Scientist: The target is a DUF4258 domain-containing protein from Chloroflexota: MSLRDIQERIQTNNYCLTRHALEECRARQIRLQDVKDAVSNGKVIETHVDDWGFDCFLVAGERFKGDVIHVACKIVEDVLQINMVYYPHPHLWEIDRKRKKR

The starting binder is a nanobody: QVQLVESGGGLVQAGGSLRLSCVVSGSVSGIISVGWYRQAPGKQRELVAAITSEGTTGYVDSVKGRFTISKDNAKKTVYLQMNSLKPEDTADYFCNLIAYGGRLIDVWGQGTQVTVSS

Computed backbone of the complex, before any changes:
């Protein structure tokens, strides 16, 4: 399984978000299109196999230039299941935003 | 299942030092980072220092040079060494652990009080 396989499922709308992934997106004001864009332009930075034998992937991609998110997903019976969306290093990210001050 | 317990707070004179400990208990995998926050009476809670699982650290300007965050993986403990304490450092200090190992873990400790007298 490769990044191409993940991106193909995004392009063909063969994906779903778990309840946890949806809740995190709402909390961080991350739109579904942002997740799709990040996967489409992103890169797999980690892989593993879960306890049930499903291939799991961590994709790092940008929702817009300079704004990287991580998308945790797995392939379950040809459907891309998006399990989690988060900012990398969330505490450091929070410190950097505070330093920018508006 | 995952719990954080802070300790090491107390009363100290200005210019003094304290070391806070945040012990991670329970089963957790995929730790991303731990942050130390503080909340003074009547103020919003603020992040003051953070450390990632890889050991990268970050600090807000008001504590940079005075506070040092570190970790001991064997003891599952994150420390905040606070030197040159000032009355404005008086607050309740909390640690927060964020992890992802198949699902999100975002856990807070109960806090430890630091009081700096002049």
């Amino acid at each position: 399984m490769s990044l191409r396989d993940i991106q193909e499922r995004i392009q063909t709308n063969n994906y779903c978000l778990t309840r946890h992934a949806l809740e995190e997106c709402r909390a961080r004001q991350i739109r579904l299109q942002d997740v799709k864009d990040a996967v489409s332009n992103g890169k797999v930075i980690e892989t593993h196999v879960d306890d049930w034998g499903f291939d799991c992937f961590l994709v790092a991609g940008e929702r817009f230039k300079g704004d990287v998110i991580h998308v945790a997903c797995k392939i379950v019976e040809d459907v891309l299941q998006i399990n989690m969306v988060y900012y990398p290093h969330p505490h450091l990210w929070e410190i950097d935003r505070k330093r920018k001050k508006r | 299942q995952v719990q954080l317990v802070e300790s090491g707070g107390g009363l100290v004179q200005a210019g003094g030092s304290l070391r806070l400990s945040c012990v991670v208990s329970g089963s957790v995998s995929g730790i991303i980072s731990v942050g130390w926050y503080r909340q003074a009476p009547g103020k919003q809670r603020e992040l003051v220092a953070a450390i990632t699982s890889e050991g990268t650290t970050g600090y807000v300007d008001s504590v940079k040079g005075r506070f040092t965050i570190s970790k001991d993986n064997a003891k599952k403990t994150v420390y905040l060494q606070m030197n040159s304490l000032k009355p404005e450092d008086t607050a309740d200090y909390f640690c927060n652990l964020i992890a992802y190992g198949g699902r999100l873990i975002d856990v807070w400790g109960q806090g430890t009080q630091v009081t700096v007298s002049s």

Where do they meet?

Colleague: Mainly around target His91. Numbering each chain sequentially, without an antibody scheme, binder Ser33 and Asn96 hydrogen-bond to that histidine, while binder Tyr37, Leu47, Ala50 and Ile98 surround it. CDR2 meets target His89 and Leu92, and CDR3 reaches the target's strands at Ala72 and Met84. All structures and outcomes here are computed rather than measured.

Scientist: Which way does predicted binding move with tyrosine in place of binder Ile32, glutamine in place of Ala50 and tyrosine in place of Gly58?

Colleague: Downward. Originally Ile32 rests against target Tyr86 and Pro90, Ala50 against His91, and Gly58 grazes Leu92 and Ile95. Larger side chains may crowd this region, but the variant has no reliable pose to check.

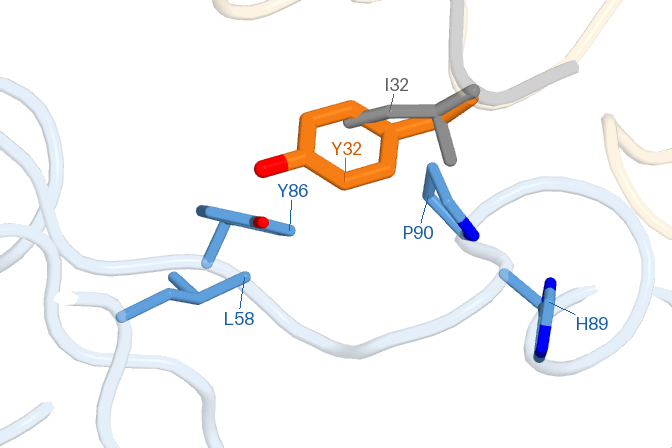
Tyrosine in place of Ile32, overlaid on the earlier pose near target Tyr86 and Pro90, with the old side chain gray, the new orange and target residues blue. Here and below, any dashes link polar atoms that lie close in one sampled model; some don't hold up in repeat predictions, and the text doesn't count them.

Scientist: Judge arginine in place of Ile32, lysine in place of Asn96 and isoleucine in place of Leu104: does predicted binding drop?

Colleague: Yes, it drops. No dependable pose emerges. Long, charged side chains may fit poorly where Ile32 meets target Pro90 and Asn96 bonds to target His91.

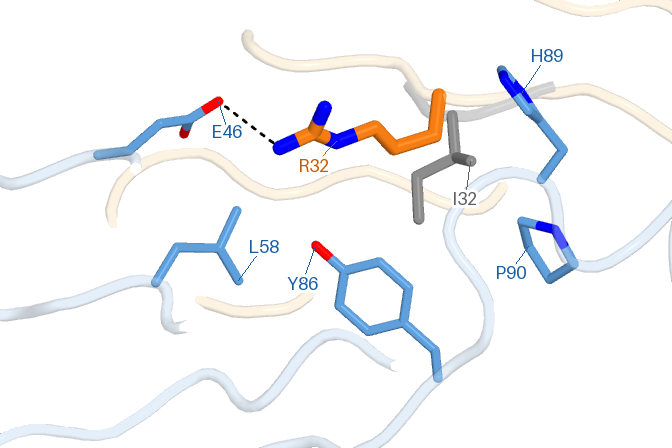
Arginine in place of Ile32, with target Glu46, Tyr86 and Pro90.

Scientist: Do glutamine in place of Val34, threonine in place of Glu54 and tyrosine in place of Asn96 weaken or strengthen modelled binding?

Colleague: They weaken it, and the pose is uncertain. Val34 and Glu54 hardly reach the target, so disturbing Asn96's bond to target His91 is a plausible cause.

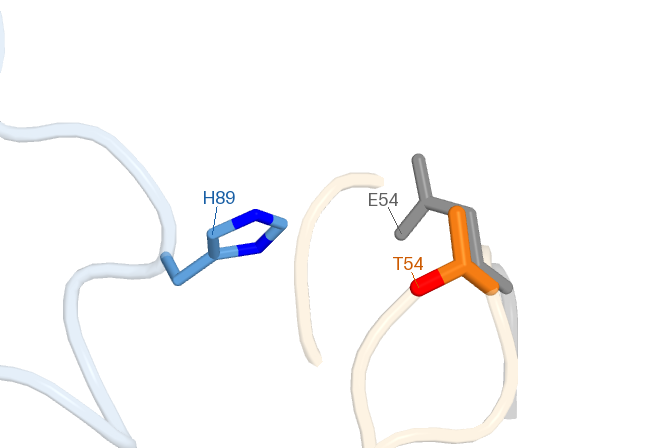
Threonine in place of Glu54, overlaid on the earlier pose near target His89.

Scientist: Classify alanine in place of Thr57 and tryptophan in place of Gly102: enhancing, neutral or detrimental for predicted affinity?

Colleague: Enhancing, so this becomes the working design. In CDR3, Gly102 has no steady contact, whereas tryptophan lies against target His48, Cys56, Phe57, Ala72, Cys73, Lys74 and Asn83 and hydrogen-bonds to Phe57's backbone. Its broad ring covering the strands probably outweighs some packing lost elsewhere. Position 57 only brushes target Leu92 either way.

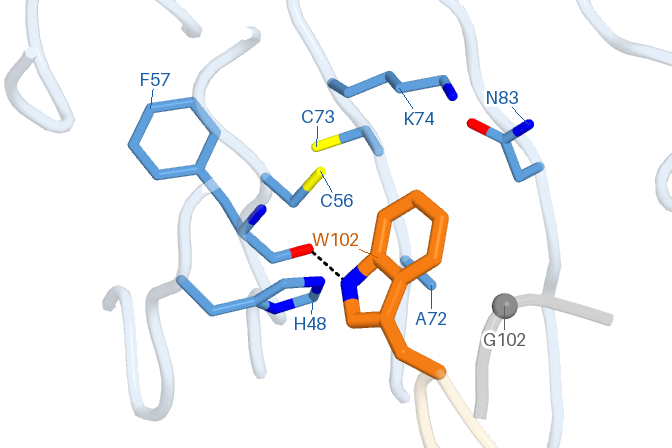
Tryptophan in place of Gly102, with target His48, Cys56, Phe57 and Ala72.

Scientist: With asparagine in place of Ile31, lysine in place of Ile98 and methionine in place of Tyr100, would predicted binding remain the same?

Colleague: No, it would increase greatly, and all three carry forward. Position 31 leaves target His70 for a light touch on Pro88 and His89. Lys98 keeps the packing against target Pro90 and His91, and Met100 against Tyr86 and Pro90. Flexible chains may fit those rings better, but the contacts don't explain so large a gain.

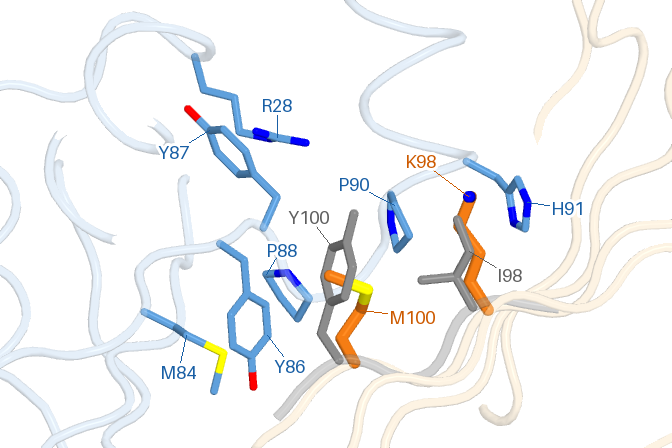
Methionine in place of Tyr100 and lysine in place of Ile98, with target Tyr86, Pro90 and His91.

Scientist: What do aspartate in place of Thr52, aspartate in place of Glu54 and isoleucine in place of Leu104 do to predicted affinity?

Colleague: They leave it about the same, so the working design stands. Asp52 adds a hydrogen bond to target His89, Asp54 makes no steady contact, and Ile104 still meets target Met84. Binder Gly101 and Trp102 lose their bonds to target Tyr86 and Phe57, perhaps offsetting the gain.

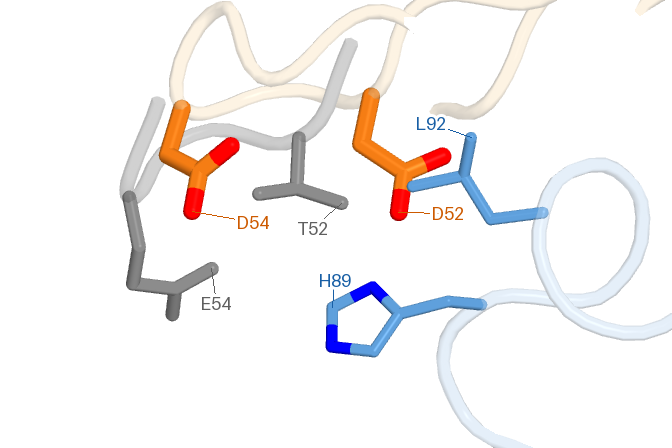
Aspartates in place of Thr52 and Glu54, with target His89 and Leu92.

Scientist: In what direction, if any, do histidine in place of Asn96 and serine in place of Lys98 move computed binding?

Colleague: Sharply downward. His96 still bonds to target His91, but little Ser98 scarcely reaches target Pro90 and His91, and Gly101 loses its bond to target Tyr86. Lost packing at 98 is a likely contributor.

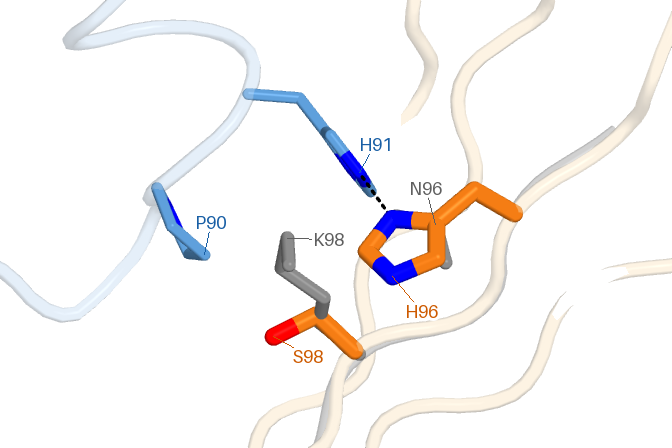
Serine in place of Lys98 and histidine in place of Asn96, with target Pro90 and His91.

Scientist: Judge tyrosine in place of Thr52 and valine in place of Asn96: does predicted binding drop?

Colleague: Yes, steeply, leaving no trustworthy pose. Valine's side chain cannot hydrogen-bond to target His91, and tyrosine may be too bulky beside target His89 and Leu92.

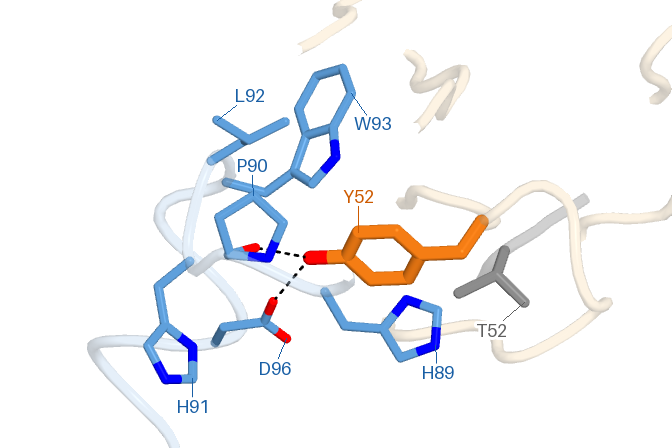
Tyrosine in place of Thr52, with target His89, His91 and Leu92.

Scientist: Do threonine in place of Ala57 and isoleucine in place of Leu104 weaken or strengthen expected binding?

Colleague: Neither; it's about steady, and the swaps aren't kept. Position 57 still skims target Leu92, and isoleucine offers target Met84 much the same greasy surface as leucine.

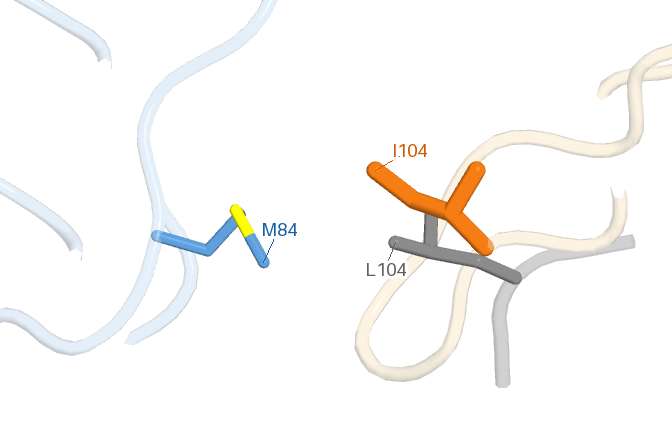
Isoleucine in place of Leu104, with target Met84.

Scientist: How would you classify tyrosine in place of Met100, alanine in place of Gly101 and phenylalanine in place of Trp102?

Colleague: Detrimental to predicted affinity. Tyr100 trades target Pro90 for Met84, and Ala101 loses the backbone bond to target Tyr86. Phe102 shifts toward target Glu46 and Leu58, away from Ala72, Cys73 and Asn83. It also lacks tryptophan's ring NH, which may explain the missing bond to target Phe57.

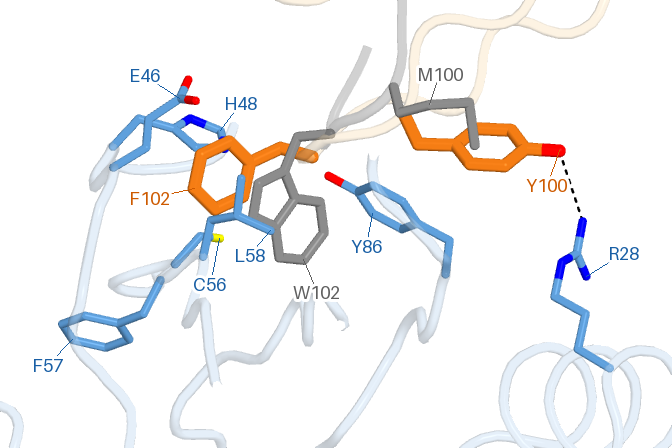
Phenylalanine in place of Trp102 and tyrosine in place of Met100, with target His48, Phe57 and Tyr86.

Scientist: If aspartate in place of Thr52, alanine in place of Gly101 and phenylalanine in place of Trp102 were the only differences, would modelled binding stay the same?

Colleague: No, it would decrease greatly. Asp52 bonds to target His89, but positions 101 and 102 again lose their hydrogen bonds, although Met100's backbone picks up target Tyr86. That casts suspicion on the repeated pair without separating its members.

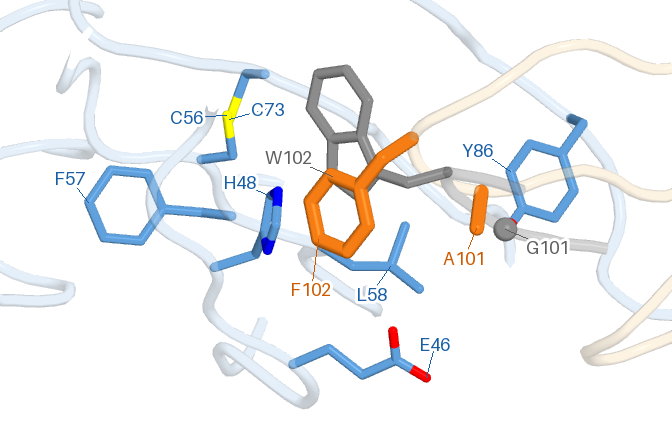
Phenylalanine in place of Trp102 and alanine in place of Gly101, with target His48, Phe57 and Tyr86.

Scientist: What do valine in place of Gly58, tryptophan in place of Tyr59 and threonine in place of Met100 do to predicted affinity?

Colleague: They reduce it. Val58 gains packing against target Leu92 and Ile95, Trp59's backbone bonds to target Arg99, and Thr100 bonds to target Pro88's backbone. Binder Thr56 loses target Leu92, but overall the contacts don't explain the decline.

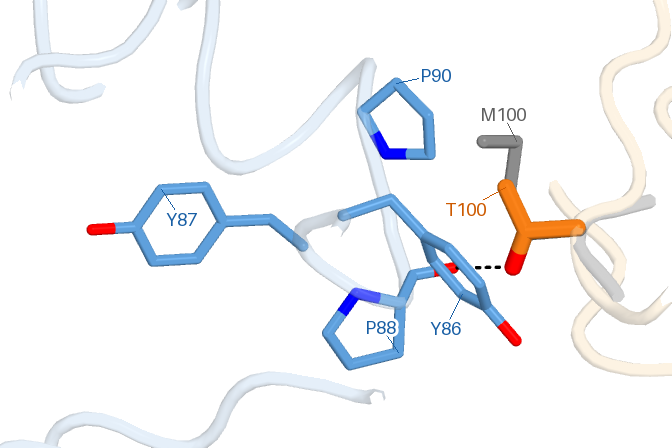
Threonine in place of Met100, with target Tyr86, Pro88 and Pro90.

Scientist: Which way does computed binding move with aspartate in place of Thr52, glycine in place of Lys98 and phenylalanine in place of Trp102?

Colleague: Far downward, with no reliable placement. Glycine removes the side chain lying against target Pro90 and His91, while phenylalanine shrinks the ring on the strands, so both patches may suffer together.

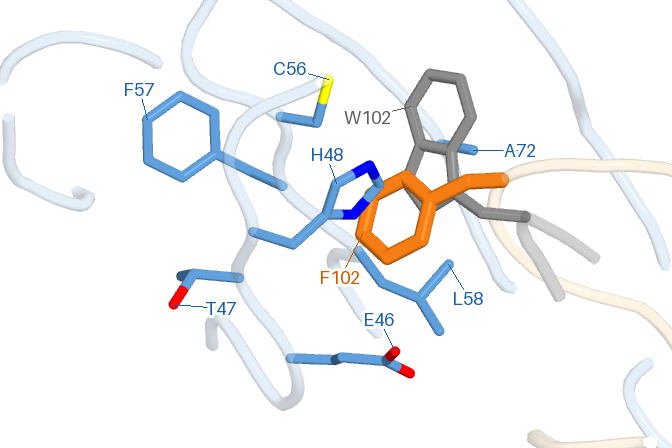
Phenylalanine in place of Trp102, with target Glu46, His48 and Phe57.

Scientist: Judge glutamate in place of Asn31 and histidine in place of Val34: does predicted binding drop?

Colleague: No, it holds roughly steady, and the working design stays. In CDR1, Glu31 settles against target Pro88 and His89, while His34 remains marginal to target His91. Lost hydrogen bonds from binder Gly101 and Trp102 may cancel any benefit.

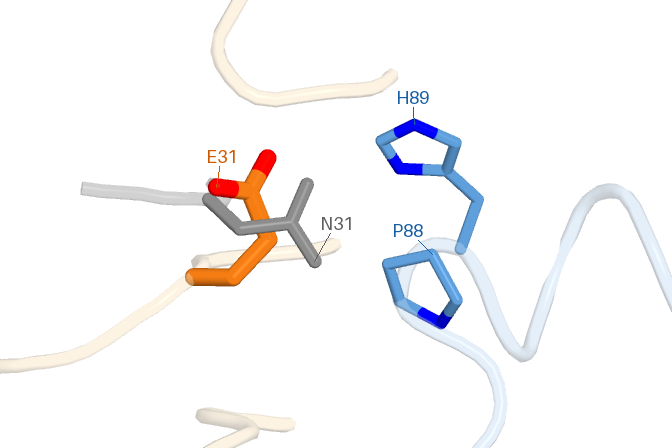
Glutamate in place of Asn31, with target Pro88 and His89.

Scientist: Do aspartate in place of Thr52, threonine in place of Ala57 and methionine in place of Leu104 weaken or strengthen modelled binding?

Colleague: They strengthen it, and all join the working design. Asp52 keeps its packing and adds the bond to target His89, a natural partner for a carboxylate. Longer Met104 reaches target Tyr86 as well as Met84, while Thr57 stays peripheral. This time Asp52 comes with the Gly101 and Trp102 bonds intact, which may matter, though no swap earns sole credit.

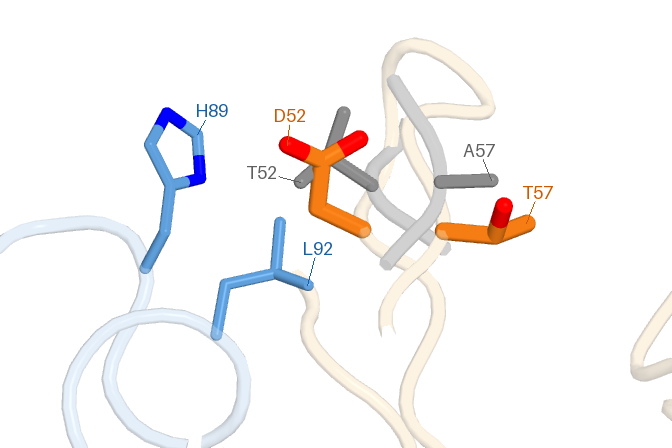
Aspartate in place of Thr52 and threonine in place of Ala57, with target His89 and Leu92.

Scientist: How would you classify tyrosines in place of Asp52 and Thr57, with serine in place of Asn96?

Colleague: Strongly detrimental to predicted affinity. The pose is unresolved, but Tyr52 removes the carboxylate that bonds to target His89, and serine may be too short to reach target His91.

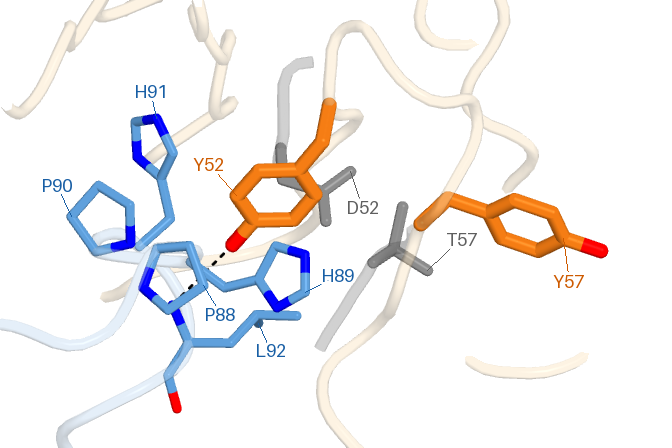
Tyrosines in place of Asp52 and Thr57, with target His89, His91 and Leu92.

Scientist: With tyrosine in place of Met100, proline in place of Trp102 and leucine in place of Met104, would expected binding remain the same?

Colleague: No, it would fall a long way. The binder shifts: Pro102 leaves the strand patch for target Gln29 and Arg63, and Tyr100 and Leu104 move toward target Asp67. Proline probably both removes an anchor and reshapes CDR3.

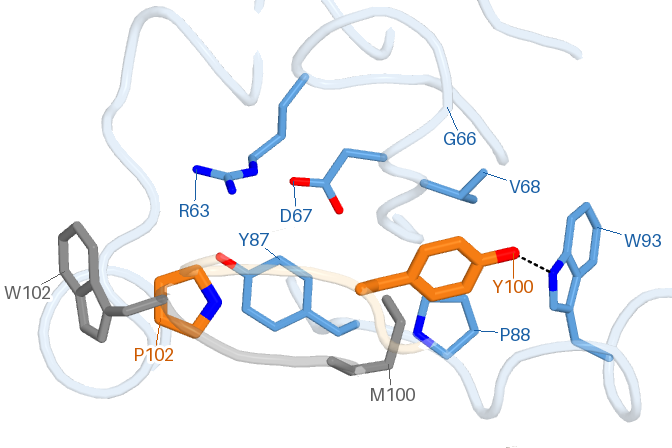
Proline in place of Trp102 and tyrosine in place of Met100, with the old binder overlaid on the new pose near target Arg63, Asp67 and Trp93.

Scientist: What do phenylalanine in place of Asp52 and valine in place of Trp102 do to predicted affinity?

Colleague: They reduce it greatly, and no convincing pose remains. Phenylalanine cannot reproduce the bond to target His89, and valine is probably too small to span tryptophan's patch.

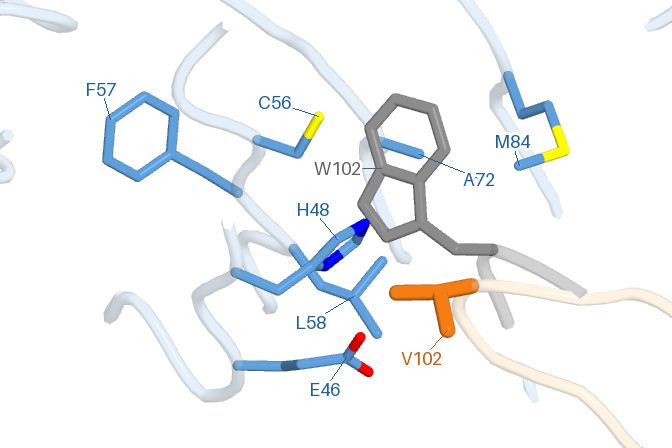
Valine in place of Trp102, overlaid on the earlier pose near target His48, Phe57 and Ala72.

Scientist: Which design comes out best?

Colleague: The one carrying Asn31, Asp52, Lys98, Met100, Trp102 and Met104, with Thr57 restored: QVQLVESGGGLVQAGGSLRLSCVVSGSVSGNISVGWYRQAPGKQRELVAAIDSEGTTGYVDSVKGRFTISKDNAKKTVYLQMNSLKPEDTADYFCNLKAMGWRMIDVWGQGTQVTVSS

Its predicted binding is far better than the start's, with moderate confidence in the interface.

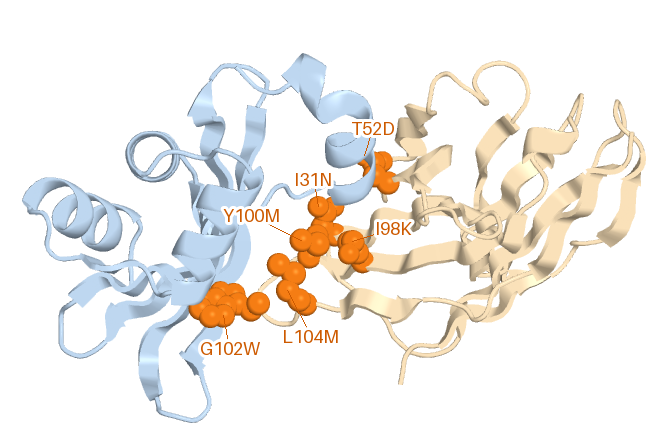
The whole final complex, with the target pale blue, the binder pale orange and side chains that differ from the start as orange spheres.

Scientist: What does this target want from a binder?

Colleague: The predictions favor covering two patches. On the target's strands, they favor tryptophan at binder 102 for broad packing and a bond to target Phe57, glycine at 101 for its backbone bond, and flexible methionines at 100 and 104 around target Tyr86. Along target His89 to Leu92, they favor a small polar residue such as aspartate at binder 52, hydrogen bonds from Ser33 and Asn96, and enough side chain at 98, as with lysine, to lie against target Pro90 and His91.

They disfavor shrinking binder 98 or 102, aromatic rings at 52, and replacing Asn96. Because the swaps come in groups, each of these preferences is an inference.